Client: A phenylalanine on a helix marks this site on pantetheine-phosphate adenylyltransferase from Bacillaceae.

The target is: MKAIYPGSFDPITNGHIDIINRASEFFNEILVAGLVNSKKQYLFSTEERRQLIEQSFKDNKKVKVDTFEGLLVDYMKEHNYRAIIKGLRTVTD

The starting nanobody is: QVQLQESGGGLVQPGGSLRLSCAASGTILSLFNMGWYRQAPGKERELVASILSEDNFVYAESVEGRFTISRDNVKNTLYLQMNSLKPEDTAMYYCRDADTKSWGQGTQVTVSS

Predicted starting complex, target first:
């Protein structure tokens, strides 16, 4: 089963990395999905956010990185992700 | 060794609610590596929800927004609150401890008019 972890990751933090590592116990693949919202200002560009995530997981083949704009549910259907990692305090943009 | 016992299943109409309980006994190592799975007839067992930390959870997309996983550390019990139940939620529901790779015997949930 593959899981998606949506968020701004602006930038990715050690807290995010800890959650992704814990989720690796349950899944074969985890997509760290950077949300792109044209109405939101980010500290880092989309490419900078992608690069920081990729660097954090360069030695972990379970972790994939992508960015997308639009509805999460549509993205998940298109790419066959059926599980969502969610935080109570970390609201995805 | 950990023993897991599910309860709270039953027959319910579409739109109804159930709360499943999983009582854990024996050596309890961690409540962060437990989750709920389900298996419908003729299908593979699938993850429904799990707890990663105090504040982080996993949900199957098909149940997200309708089901809530929780726990009671005093009672050593894992819960699954199931709201807005649909016929496709009909399955045997199992509690799992990932650390010991233990399964409960399951509790049946049937959603039918």
């Amino acid at each position: 089963m593959k899981a998606i972890y949506p968020g701004s990751f602006d930038p990715i933090t050690n807290g995010h990395i800890d959650i992704i590592n814990r989720a690796s116990e349950f899944f074969n693949e985890i997509l760290v999905a950077g949300l792109v919202n044209s109405k939101k200002q980010y500290l880092f560009s989309t490419e900078e956010r992608r690069q920081l995530i990729e660097q954090s997981f360069k030695d972990n083949k379970k972790v994939k990185v992508d960015t997308f704009e639009g509805l999460l549910v549509d993205y998940m259907k298109e790419h066959n992700y059926r599980a969502i990692i969610k935080g109570l305090r970390t609201v995805t943009d | 060794q950990v023993q897991l016992q599910e309860s709270g299943g039953g027959l319910v109409q579409p739109g109804g609610s159930l709360r499943l309980s999983c009582a854990a006994s024996g050596t309890i190592l961690s409540l962060f590596n437990m989750g709920w799975y389900r298996q419908a007839p003729g299908k593979e067992r699938e993850l429904v929800a799990s707890i990663l930390s105090e504040d982080n959870f996993v949900y199957a997309e098909s149940v997200e927004g309708r089901f809530t996983i929780s726990r009671d550390n005093v009672k050593n019990t894992l819960y699954l609150q199931m709201n807005s139940l649909k016929p496709e939620d009909t399955a045997m529901y199992y509690c799992r401890d990932a650390d010991t790779k233990s399964w409960g015997q399951g509790t049946q949930v049937t959603v039918s008019s």

How do they meet?

Consultant: Every structure and binding outcome here is a computational prediction, not a measurement. With each chain numbered sequentially, that phenylalanine is target F26, touched by binder S50, L52 and A98. The binder's CDR2 also forms backbone hydrogen bonds with a target strand at I84 and K86.

Client: In the first trial, does the binder change F57->W/Y59->D reduce affinity?

Consultant: No, predicted affinity increases, and this becomes the working design. Both CDR2 positions keep their backbone bonds. The larger W57 reaches target K86 and G87 as well as L88, while D59 forms a salt bridge with K86 as binder E64 loses its own. Either substitution could be responsible.

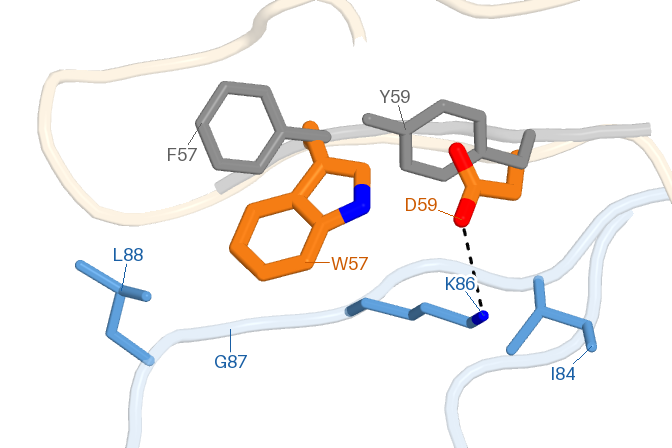
F57->W/Y59->D beside target I84, K86, G87 and L88, with old side chains gray, new ones orange and target residues blue. These views use one predicted model apiece and draw its polar contacts as dashes; some don't hold up in repeat predictions, and the text doesn't count them.

Client: Does N33->I/L52->Y weaken or strengthen binding?

Consultant: It sharply weakens predicted binding. L52 had nestled against target R22, A23 and F26, with CDR1's N33 at the fringe. Tyrosine may be too large there, but the variant cannot be placed reliably.

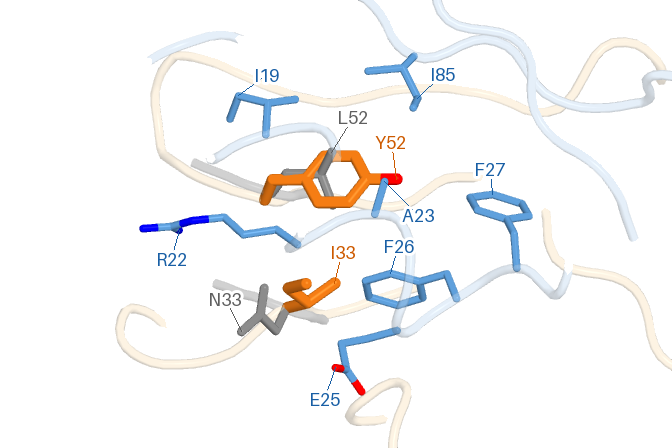
N33->I/L52->Y laid onto the earlier pose, near target R22, A23 and F26.

Client: Should F32->Y/N56->D/D99->R be avoided?

Consultant: No, it boosts predicted binding, and all three carry forward. The contacts don't explain why: binder position 32 still grazes target R22, 56 still touches target I19, and 99 in CDR3 has no lasting partner.

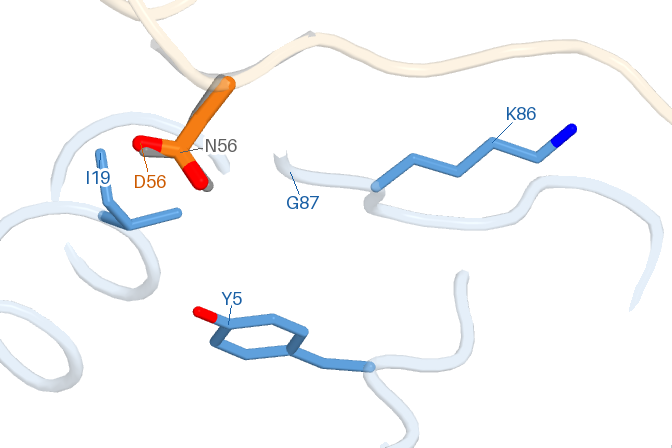
N56->D near target Y5, I19, K86 and G87.

Client: Does L52->D/V58->W/A98->F leave affinity intact?

Consultant: No, computed affinity drops steeply, with no dependable pose. V58 had rested against target F27 and I85, and L52 and A98 against F26. Adding charge and bulk to this hydrophobic patch plausibly spoils the fit.

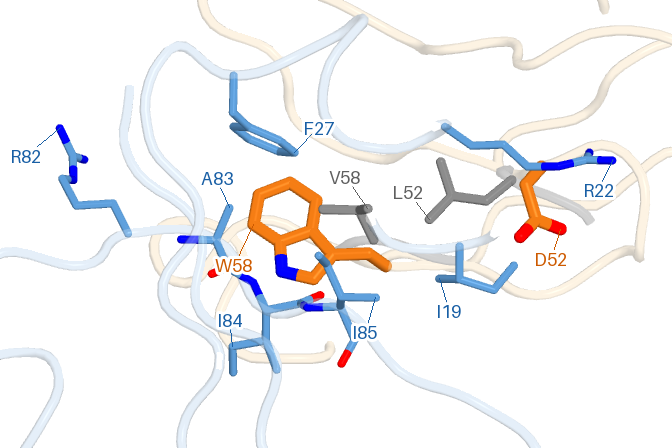
L52->D/V58->W laid onto the earlier pose, near target R22, F27 and I85.

Client: Does S53->T/D56->S reduce affinity?

Consultant: No, modelled affinity rises, so both join the working design. With its extra methyl, T53 leans on target R22, which serine only brushed, and binder N33 gains a hydrogen bond to that arginine. S56 keeps the contact with target I19 without carrying a charge.

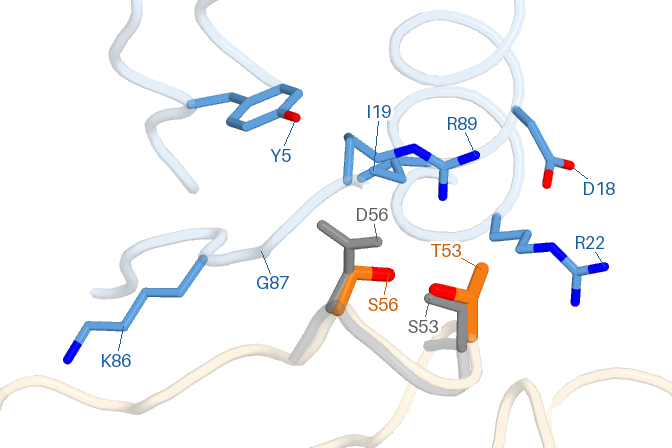
S53->T/D56->S near target D18, I19 and R22.

Client: Does L31->G/S56->D weaken or strengthen binding?

Consultant: It weakens binding in the prediction, although D56 adds contact with target G87 and a salt bridge to R89. G31 in CDR1 merely skims target R22. Extra contacts need not mean a better design.

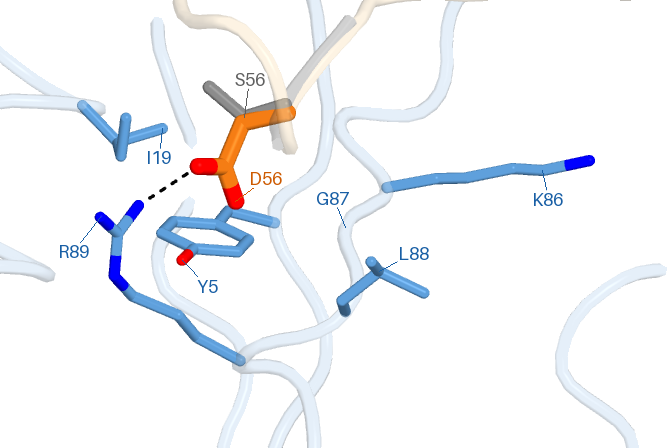
S56->D near target I19, G87 and R89.

Client: Should I28->T/S56->D be avoided?

Consultant: Yes, expected binding drops. Position 28 in CDR1 has no stable target contact either way, and D56 still meets target I19. Aspartate appears in both setbacks, suggesting that neutral serine better suits this hydrophobic neighbor, though neither trial isolates it.

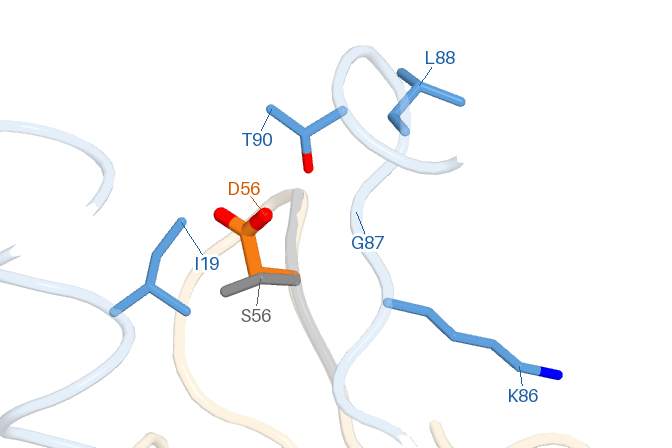
S56->D near target I19, K86, G87 and L88.

Client: Does S50->I/L52->F leave affinity intact?

Consultant: No, predicted affinity falls sharply. I50 touches target A23 as well as F26, but F52 loses both, along with the backbone hydrogen bond to R22, and shifts toward I19. The enlarged side chains may be competing for space.

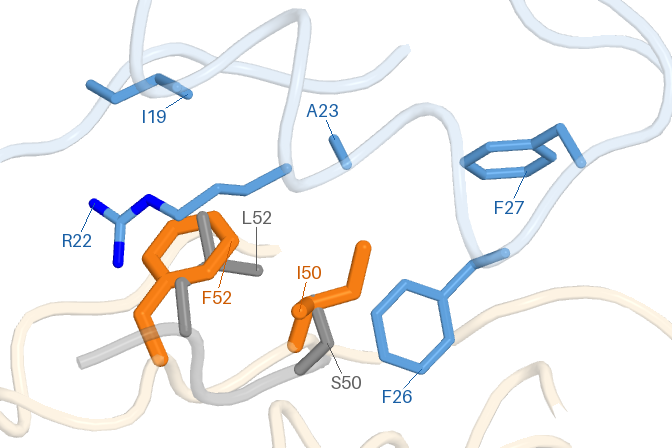
S50->I/L52->F near target I19, R22, A23 and F26, with the old binder laid onto the new pose.

Client: Does G35->R/V58->I reduce affinity?

Consultant: Yes, computed affinity decreases greatly, and no trustworthy pose emerges. G35 had lain just within reach of target F26, so arginine may not fit. Isoleucine could also crowd valine's place against target F27 and I85.

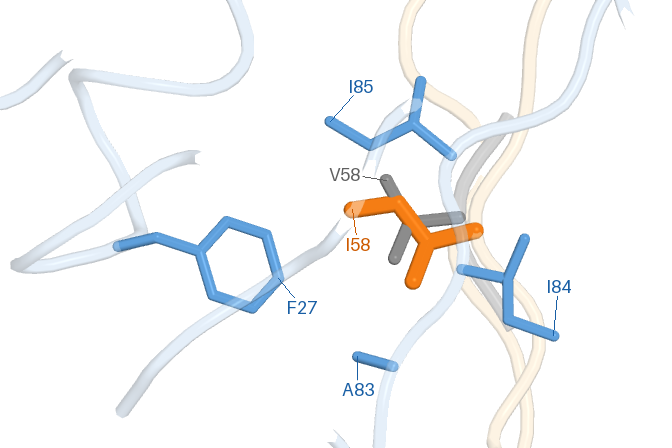
V58->I near target F27, A83, I84 and I85.

Client: Does S50->G/T53->G/D55->H weaken or strengthen binding?

Consultant: It weakens modelled binding severely. The glycines give up close contact with target F26 and R22, and position 55's backbone bond moves from target L88 to R89. Binder L52 also loses its bond to R22, perhaps because glycines loosen CDR2.

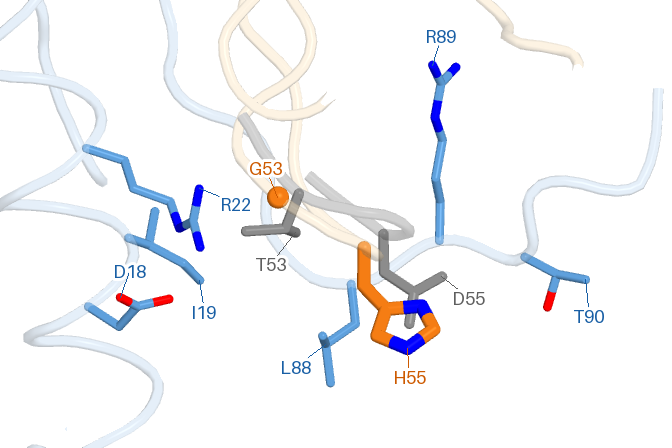
T53->G/D55->H near target R22, L88 and R89.

Client: Should S50->P/D59->N be avoided?

Consultant: Yes, predicted binding plunges, leaving the pose uncertain. Proline could distort the binder's backbone beside target F26, and neutral asparagine cannot replace D59's salt bridge to target K86.

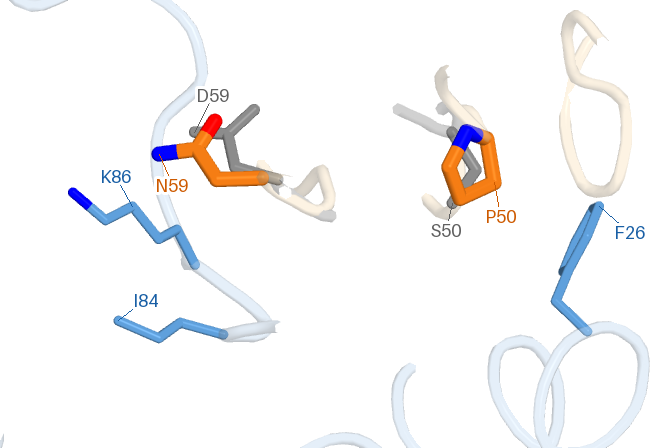
S50->P/D59->N near target F26, I84 and K86.

Client: Does L31->G/E54->P leave affinity intact?

Consultant: Predicted affinity actually increases, and both enter the working design. Neither position holds a target contact before or after, so contacts offer no explanation. Proline might steady the CDR2 turn, but that is conjecture.

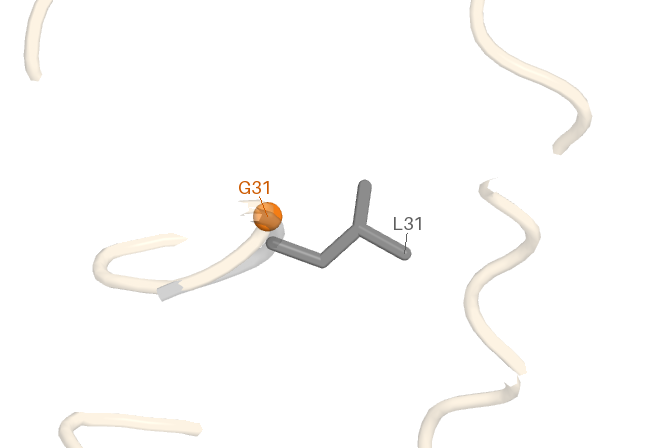
L31->G, with no target residue close enough to draw.

Client: Does W57->F/D59->Y reduce affinity?

Consultant: Yes, modelled affinity decreases. Restoring the starting residues preserves the backbone bonds, but F57 touches target L88 instead of K86, and Y59 lies against K86 without a salt bridge. That agrees with the first trial.

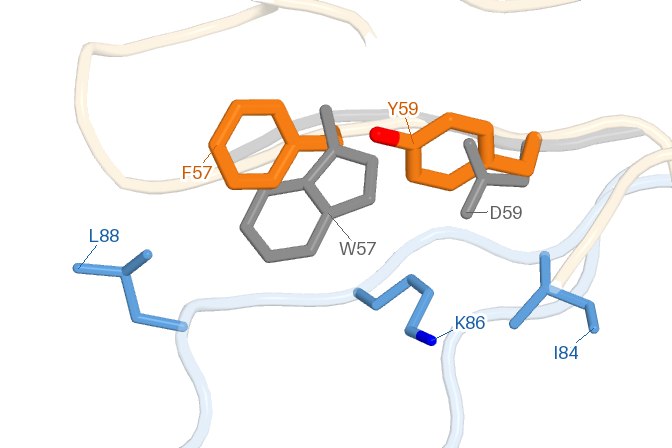
W57->F/D59->Y near target I84, K86 and L88.

Client: Does N33->L/W57->D weaken or strengthen binding?

Consultant: It greatly weakens expected binding. L33 spreads across target R22, E25 and F26 but loses asparagine's hydrogen bond. D57 keeps only its backbone bond to target K86, and binder E64 loses a salt bridge it had regained there. Either site could account for the fall.

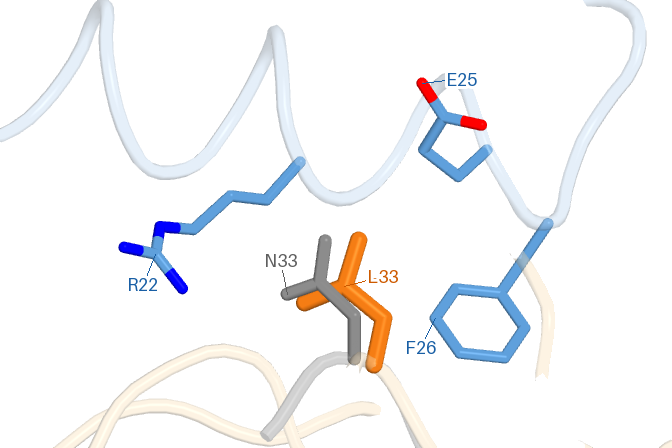
N33->L near target R22, E25 and F26.

Client: Should M34->F/S56->Q be avoided?

Consultant: Yes, computed binding drops heavily. Position 34 still only grazes target F26, and 56 still meets target I19, but binder N33 lets go of target R22. The added bulk may displace CDR1.

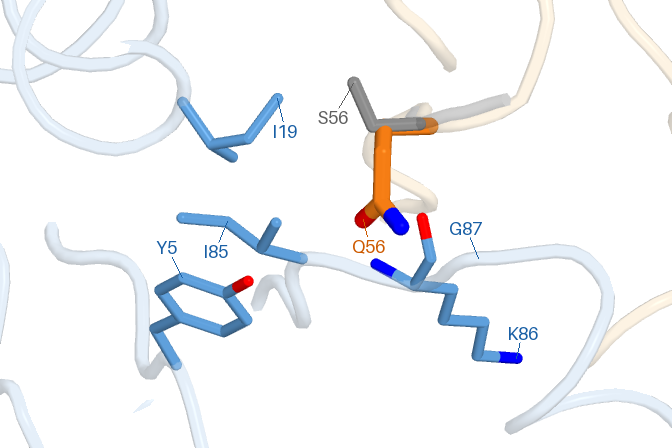
S56->Q near target Y5, I19, I85 and K86.

Client: Does D59->Y/R99->E leave affinity intact?

Consultant: No, predicted affinity drops. Y59 again forfeits the salt bridge to target K86, while position 99 still lacks a steady partner. The lost bridge is a likely cause, though the charge reversal at 99 may contribute.

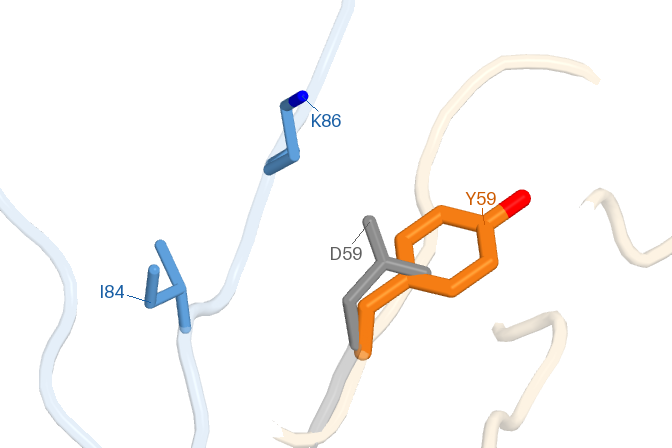
D59->Y near target I84 and K86.

Client: Does Y32->N/L52->I reduce affinity?

Consultant: Yes, by a wide margin in the prediction. I52 gains target I85 but loses F26 and the backbone bond to R22. Binder N32, N33 and T53 also lose their contact with R22. Isoleucine's branching near the backbone may be a poor fit, though the substitution at 32 could share the blame.

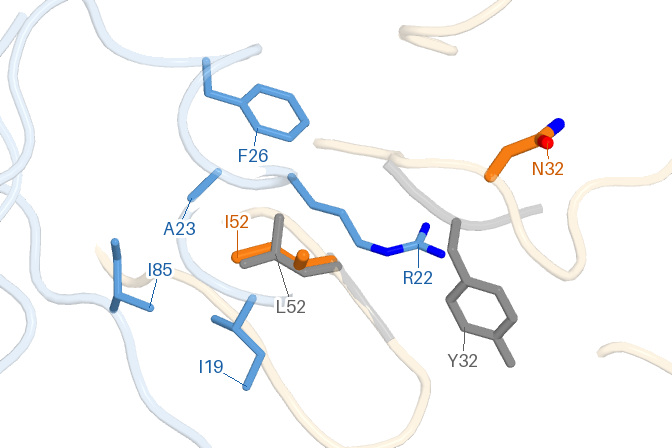
Y32->N/L52->I near target R22, A23, F26 and I85.

Client: Which design comes out best?

Consultant: The working design, carrying L31->G/F32->Y/S53->T/E54->P/N56->S/F57->W/Y59->D/D99->R. It is predicted to bind far better than the start, with a confidently modelled interface.

Its sequence is: QVQLQESGGGLVQPGGSLRLSCAASGTILSGYNMGWYRQAPGKERELVASILTPDSWVDAESVEGRFTISRDNVKNTLYLQMNSLKPEDTAMYYCRDARTKSWGQGTQVTVSS

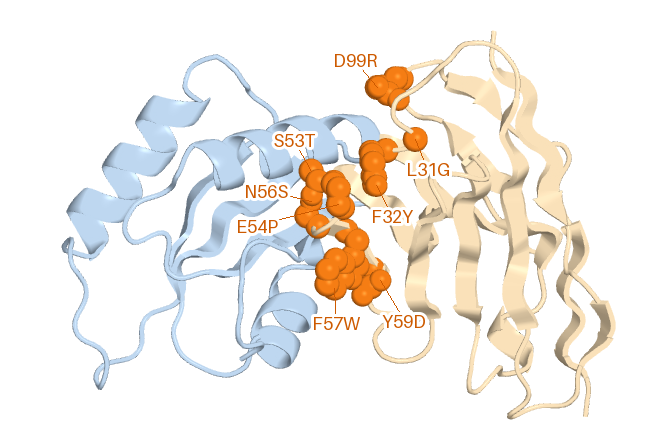
The final complex, with the target pale blue, the binder pale orange and side chains that differ from the start as orange spheres.

Client: What does this target want from a binder?

Consultant: The predictions favor backbone pairing between binder positions 57, 59 and 61 and target K86, I84 and R82. Around K86, they favor a broad aromatic, W57, and the acidic D59 and E64.

At the hydrophobic patch of target A23, F26, F27 and I85, they favor moderate aliphatic side chains, binder L47, L52 and V58, beside small S50 and A98. Target R22 is held by polar N33, T53 and a backbone hydrogen bond with L52, while small, neutral S56 suits target I19.

The predictions disfavor replacing L52, adding bulk around F26 and F27, putting glycines at 50 and 53, or removing the charge at 59. Because the substitutions all come in groups, each single-position preference remains an inference.